The target was DNA-directed RNA polymerase subunit Rpo6 from Candidatus Bathyarchaeota archaeon.

Target sequence: MASQAIHSDEVDIRIGPPKLTKFEKARIVGARALQISMGAPILIEVPENVKDPIDIALMELEAGVLPITIRRTLPDGTYQDIPLSALIKPKGGER

Starting minibinder sequence: DELLEEFLFAVAFLIILEYDGDVDEYSDALGMSKEELRKAVKNSRDFRREFAKNPKGPESYFKKLFAIFEKALDRYEKRNGSIVIVQ

Structure prediction before any mutation:
Amino acid sequence: MASQAIHSDEVDIRIGPPKLTKFEKARIVGARALQISMGAPILIEVPENVKDPIDIALMELEAGVLPITIRRTLPDGTYQDIPLSALIKPKGGER
Amino acid sequence: DELLEEFLFAVAFLIILEYDGDVDEYSDALGMSKEELRKAVKNSRDFRREFAKNPKGPESYFKKLFAIFEKALDRYEKRNGSIVIVQ
């Protein structure tokens, strides 16, 4: 099935809060900034005066273009894999 | 490269605290006064530029930053579990 009309952006988040935590953001941004510093292609259009890999990675995260999944693992070893898109709220606000 | 990634994690965390306005919330967890943490947040961009000029120069600063965030991360993981990026 290729119909976008039946896609749901909502994922049942069973581990952790329904949003990206600050530690998760920092891990994602740090890892992406390293890739950028090593010459990885930048996934967004950035102003020419923006050269800091951390700023670029933050802009990519906020633009929702990073194709990653995070794994939240509880101390007992249970886990959930959550696509990043499920943890980034759309601008303009769902309630 | 591992040390650089941990440096970038620590600096990214500081920048995100500033953007989110949560600096005071993390003062106790990081073992810094609110004023010290706010200054570190404002200075994090300058520290990144100094790193580009002298990669060996920031190493001792990076180790201090990482130690602070390691404690906060340990507390977070005990309550919420660990975080792994899966591509």

All structures and changes in binding described here were computed, and none was checked by experiment.

The first mutant carried p.Asp20Arg, in the binder's first helix, and was predicted to impair binding severely relative to the starting design. Asp20 had formed a salt bridge with target Lys22. Arginine still lay against that lysine, but it put a positive charge where a negative one had been, and the bridge disappeared. Binder Leu17 also lost contact with Lys22. New interactions elsewhere, binder Pro55 with target Ser37 and binder Glu77 with target Arg27, did not compensate. The loss of the charge pair was the likeliest cause. The starting design remained the baseline, the best design so far and the parent of the next mutant.

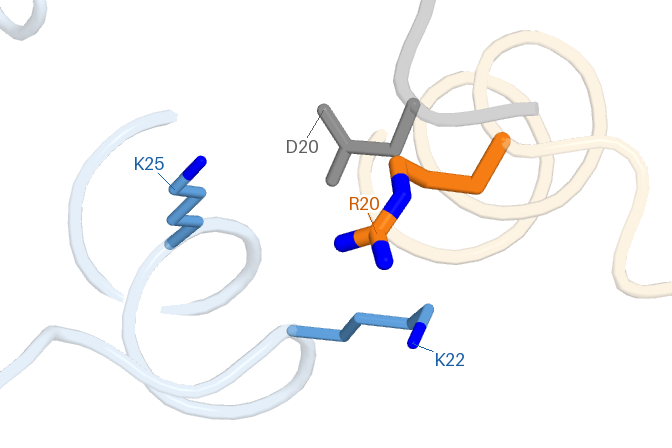
The p.Asp20Arg site with target Lys22 and Lys25, showing the old side chain in gray, the new one in orange and the target's residues in blue. In every panel, a dashed line is a polar contact in that particular model; the discussion ignores those that don't recur across predictions.

The substitution p.Asp22Lys, in the second helix, was predicted to leave binding essentially unchanged. Binder Asp22 had rested against target Lys22 and formed its own salt bridge with it, whereas the new lysine only grazed that residue. Two acids that shared a partner thus responded very differently to charge reversal. Position 22 may have given a long side chain more freedom to turn away, but the contacts alone did not show which bridge would matter. The substitution was not retained.

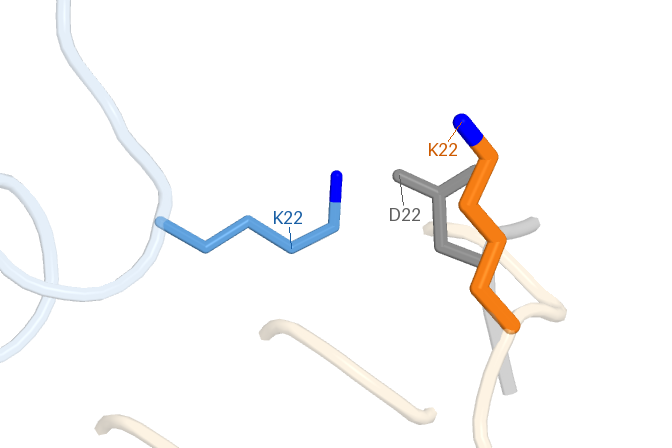
The p.Asp22Lys site on the binder, beside target Lys22.

Farther along the second helix, p.Ala29Glu was predicted to improve binding. Alanine had made no consistent contact with the target, while the longer glutamate reached Phe23. A glutamate can lay its methylene groups against an aromatic ring and leave its carboxylate in water, and the added negative charge may also have suited a target helix bearing Lys22, Lys25 and Arg27. Binder Glu5 lost its contact with target Ala31, but the balance was favorable, and this mutant became the baseline.

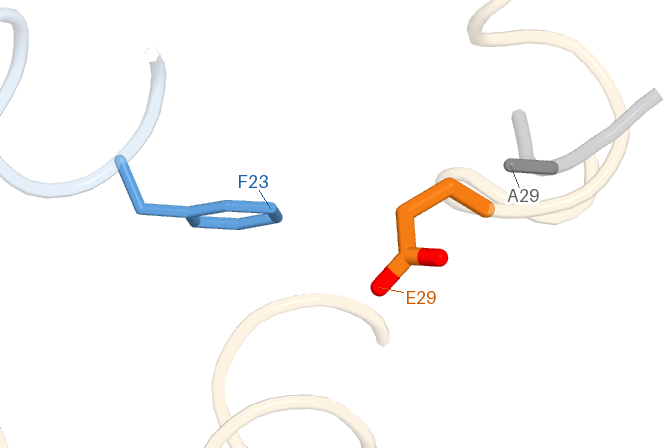
The p.Ala29Glu site with target Phe23.

No appreciable change in binding was predicted for p.Leu4Phe, near the start of the first helix. Leucine and phenylalanine both lay against target Leu34, so the larger ring found no new partner, although binder Ala72 made contact with target Phe23 elsewhere. This end of the helix apparently accepted either hydrophobic side chain without rewarding extra bulk. Leu4 was kept.

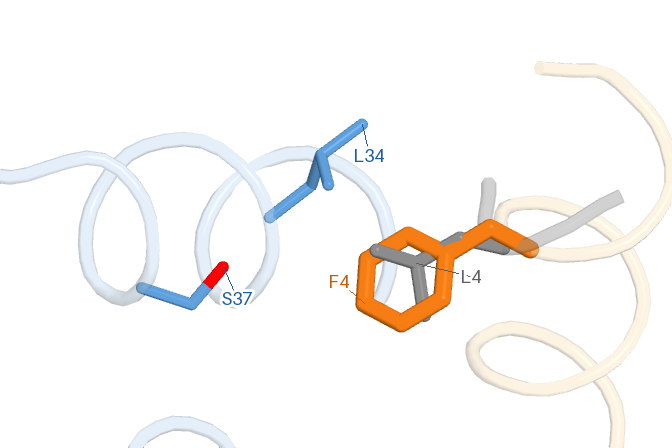
The p.Leu4Phe site with target Leu34 and Ser37.

The mutant p.Phe9Leu, also in the first helix, was predicted to impair binding greatly. Phe9 had covered both Ala26 and Arg27 of the target, but leucine reached only Arg27. The small side chain of an alanine leaves a hollow on a helix surface, which the broad ring had probably filled better than leucine could. The changes extended to the third helix, where binder Arg48 lost its contact with target Ile54 and its packing and salt bridge with Asp52, while binder Arg45 gained a bridge to Asp55. This suggested that Phe9 helped to seat the binder as a whole, and it stayed in the baseline.

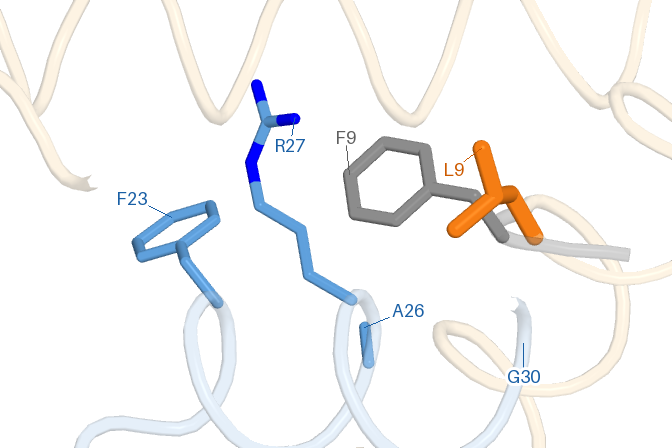
The p.Phe9Leu site with target Phe23, Ala26, Arg27 and Gly30.

In the fourth helix, p.Tyr76Ile was predicted to impair binding by a wide margin. The tyrosine had leaned against target Phe23, whereas isoleucine made no lasting contact with the target. Isoleucine is hydrophobic, but it is shorter and branches close to the backbone, so it presumably could not span the distance that the aromatic ring had covered. The substitution was discarded.

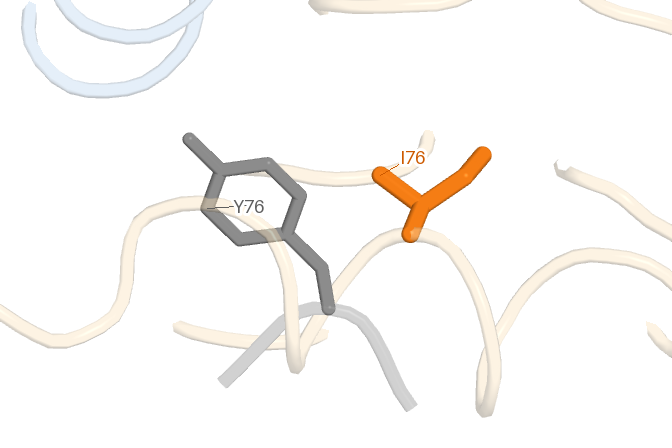
The p.Tyr76Ile site, with the previous binder superimposed on the new pose and no target residue near enough to be drawn.

Adding a hydroxyl group to a ring in the first helix, through p.Phe13Tyr, was predicted to impair binding. Both residues touched target Lys22, Phe23 and Ala26, and binder Glu5 even regained its contact with target Ala31, so the list of partners did not account for the decline. One plausible reading was that the ring occupied a snug, largely nonpolar site, where a hydroxyl would crowd its neighbors or give up water without finding a hydrogen bond. The baseline kept Phe13.

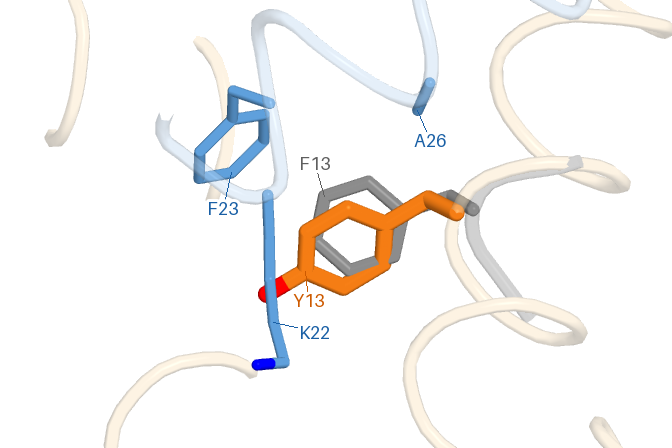
The p.Phe13Tyr site with target Lys22, Phe23 and Ala26.

A large impairment of binding was predicted for p.Asp20Ile. Isoleucine could not reproduce the salt bridge between the aspartate and target Lys22, and the mutant could not be placed reliably on the target, so its individual contacts could not be interpreted. Read alongside p.Asp20Arg, the result suggested that repulsion from an added positive charge was not the whole explanation, since a neutral replacement also fared badly. What both mutants lacked was the aspartate itself, which was retained.

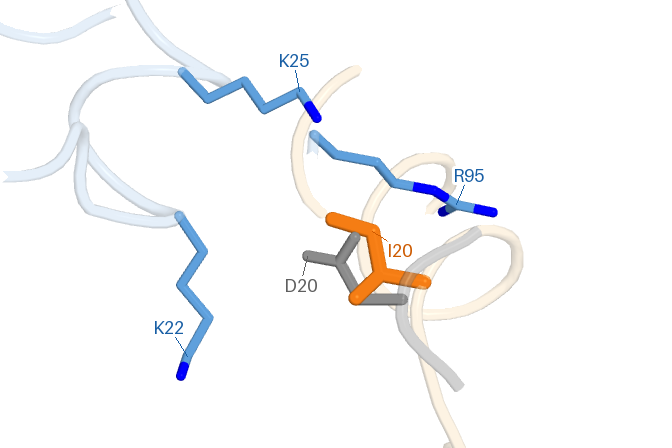
The p.Asp20Ile site with target Lys22, Lys25 and Arg95.

With p.Val86Phe, in the loop after the binder's C-terminal strand, predicted binding stayed about level. Valine had touched target Thr69 and formed a backbone hydrogen bond with it. Phenylalanine preserved both interactions and extended to Arg71. Other contacts appeared as well: binder Ile16 with target Val29, binder Ala72 with target Phe23, and a salt bridge from binder Asp20 to target Lys25. These additions brought no clear advantage, perhaps because the main contribution of position 86 came from its backbone. Val86 remained.

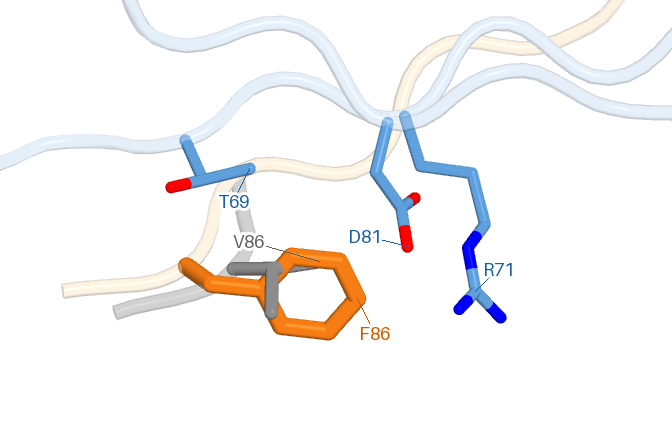
The p.Val86Phe site with target Thr69, Arg71 and Asp81.

The substitution p.Gly81Met, in the loop leading into that strand, was predicted to have little effect on binding. Glycine had only brushed target Thr73, Leu74 and Pro75. Methionine reached a different patch, formed by target Ile15, Gly16 and Arg72, while binder Arg48 lost contact with target Ile54. Any benefit from the new packing may have been offset by the cost of ordering a flexible side chain or of removing glycine from a turn. The baseline was unchanged.

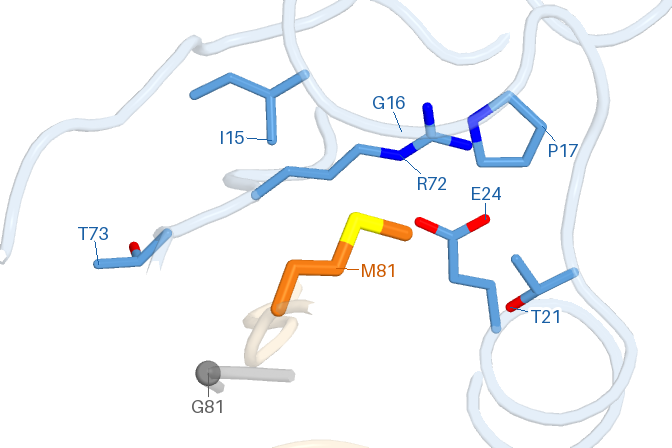
The p.Gly81Met site with target Ile15, Gly16, Pro17, Thr21, Glu24, Arg72 and Thr73.

In the first helix, p.Phe13Ile was predicted to impair binding sharply. The phenylalanine had nestled among target Lys22, Phe23 and Ala26, and without it the modelling gave no trustworthy arrangement of the complex. Tyrosine, which preserved the ring, had been less damaging. Together the two mutants suggested that this site needed a flat aromatic side chain, preferably without a polar tip, and that hydrophobicity alone was insufficient. Phe13 again stayed.

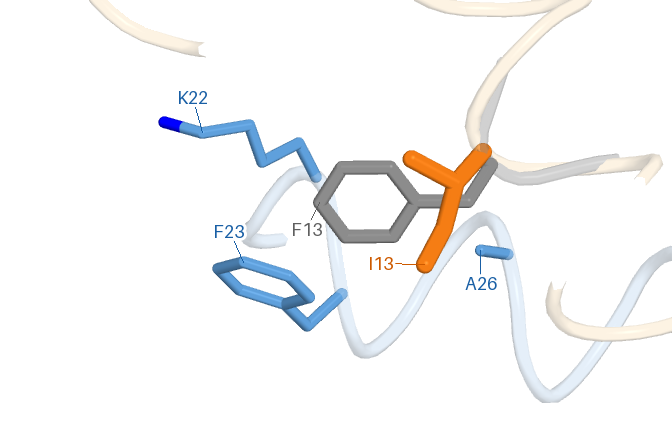
The p.Phe13Ile site with target Lys22, Phe23 and Ala26.

Replacing the glutamate introduced in the second helix, by p.Glu29Met, was predicted to impair binding. Methionine touched target Phe23 just as glutamate had, so the contacts did not distinguish them. Had the position simply needed nonpolar surface against the ring, methionine should have served at least as well. The comparison instead pointed to a role for the carboxylate, through favorable exposure to water or longer-range attraction to the target's basic residues, although no salt bridge was seen. Glu29 was kept.

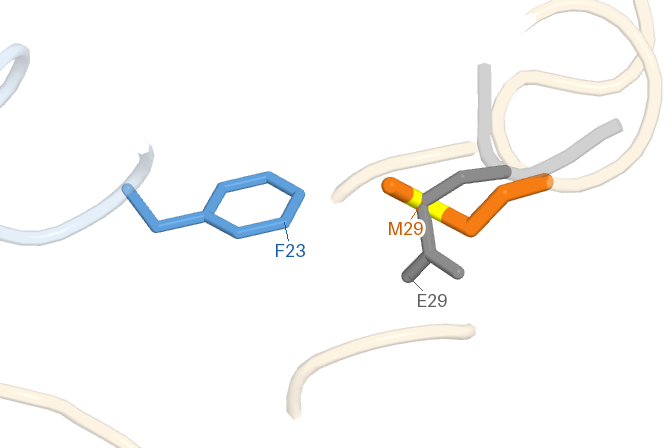
The p.Glu29Met site with target Phe23.

In the binder's strand, p.Ile83Phe was predicted to improve binding. Isoleucine had contacted target Phe23 and Glu24, and phenylalanine kept both while also reaching Arg27. An aromatic ring can lie along the aliphatic stem of an arginine or against its flat guanidinium group, so it probably filled the space between the binder's strand and the target's helix more completely. The neighboring binder residue Val84 gained side-chain contact with target Arg71. Farther away, binder Ala72 met target Phe23 and binder Arg45 bridged to target Asp55, though both of these had also appeared in mutants that brought no improvement. This mutant, carrying Glu29 and Phe83, became the baseline.

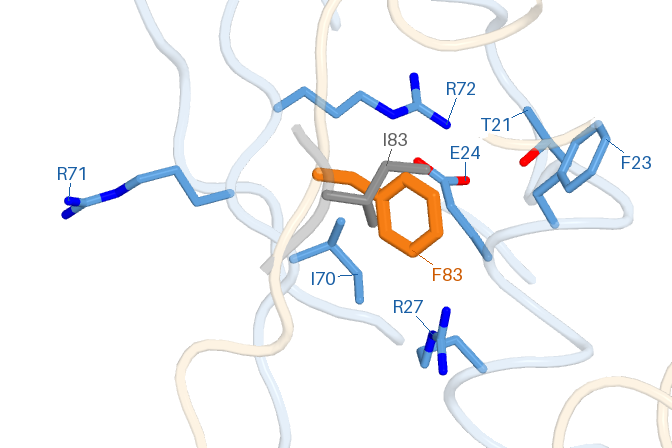
The p.Ile83Phe site with target Thr21, Phe23, Glu24, Arg27, Ile70, Arg71 and Arg72.

At the adjacent strand position, p.Val84Glu was predicted to impair binding. Glutamate preserved both the backbone hydrogen bond and the side-chain contact with target Arg71, but formed no salt bridge despite the opposite charges. Around the target's helix, binder Ile16 lost contact with Lys22, and binder Glu29 and Ala72 lost contact with Phe23, while binder Asp22 and Phe69 gained contacts with Lys22 and Phe23, respectively. Valine favors an extended backbone more than glutamate does, so the substitution may have loosened the strand and shifted the packing nearby. It was not carried forward.

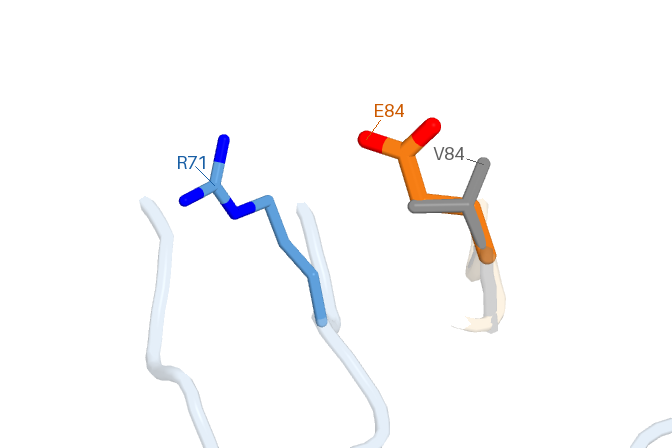
The p.Val84Glu site with target Arg71.

The mutant p.Ile15His, in the first helix, was predicted to bind about as well as the baseline. Histidine maintained the contact with target Ile54 and added a hydrogen bond to Asp55. Binder Tyr19 also gained a hydrogen bond to target Glu62, and binder Asp22 and Phe51 came against target Lys22 and Ser37, respectively. However, binder Leu8 and Val11 both parted from Ile54, and binder Ile16 from Lys22. The polar gains seemed to be roughly cancelled by lost hydrophobic packing, and Ile15 was kept.

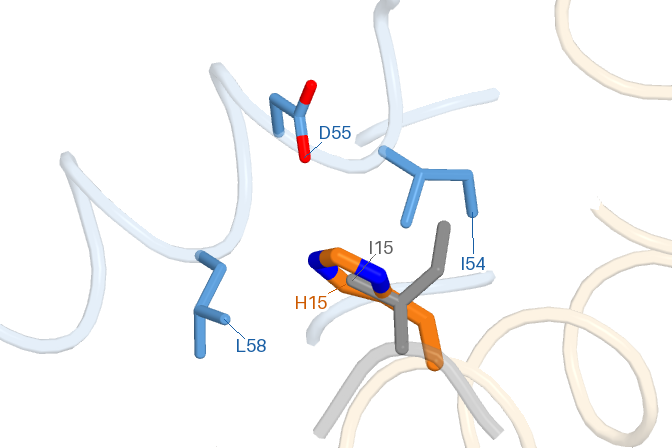
The p.Ile15His site with target Ile54, Asp55 and Leu58.

In the fourth helix, p.Leu73Ile was predicted to impair binding. Both isomers touched target Phe23. The neighboring binder residue Ala72 lost its contact with that ring, while binder Phe9 gained one and binder Glu5 met target Ala31. These small exchanges did not clearly explain the result. Isoleucine's branch next to the backbone makes it less comfortable in a helix than leucine, and it may have altered the fit around Phe23. Leu73 was retained.

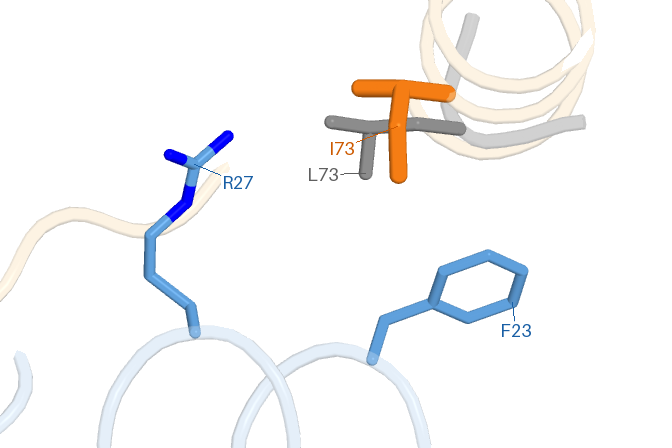
The p.Leu73Ile site with target Phe23 and Arg27.

The best design overall was therefore p.Ala29Glu + p.Ile83Phe. It was predicted to improve binding greatly over the starting design, and its interface was modelled with confidence.

Final minibinder sequence: DELLEEFLFAVAFLIILEYDGDVDEYSDELGMSKEELRKAVKNSRDFRREFAKNPKGPESYFKKLFAIFEKALDRYEKRNGSFVIVQ

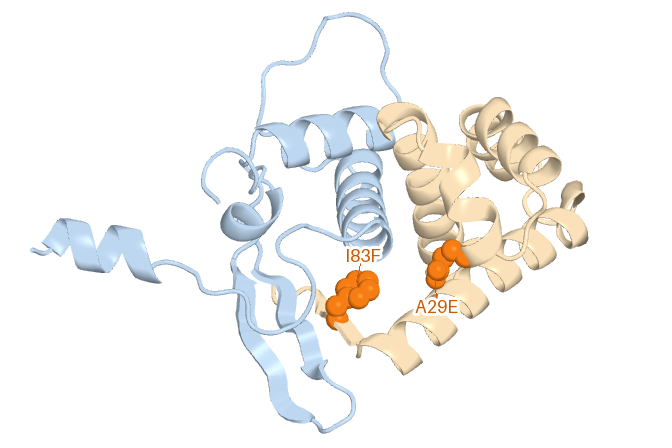
The whole final complex, with the target in pale blue, the binder in pale orange and the side chains that differ from the start as orange spheres.

Taken together, the predictions favored a binder that closely enclosed the target helix bearing Lys22, Phe23, Ala26 and Arg27. On the binder, they called for phenylalanine at positions 9 and 13 over Ala26 and its neighbors, tyrosine at 76 and leucine at 73 against Phe23, and phenylalanine at 83 to reach Arg27. They favored aspartate at 20, paired with target Lys22, and glutamate at 29, beside target Phe23. The binder's strand and the loop after it ran along target Thr73, Arg71 and Thr69 through backbone hydrogen bonds from positions 82, 84 and 86, with valine preferred to glutamate at 84. Binder positions 4, 15, 22, 81 and 86 tolerated the replacements tried but gained nothing clear from them. The changes to avoid, according to the predictions, were exchanging the aromatic residues at 9, 13 or 76 for aliphatic ones, adding a hydroxyl at 13, removing the acid at 20 or 29, and moving the side-chain branch toward the backbone at 73.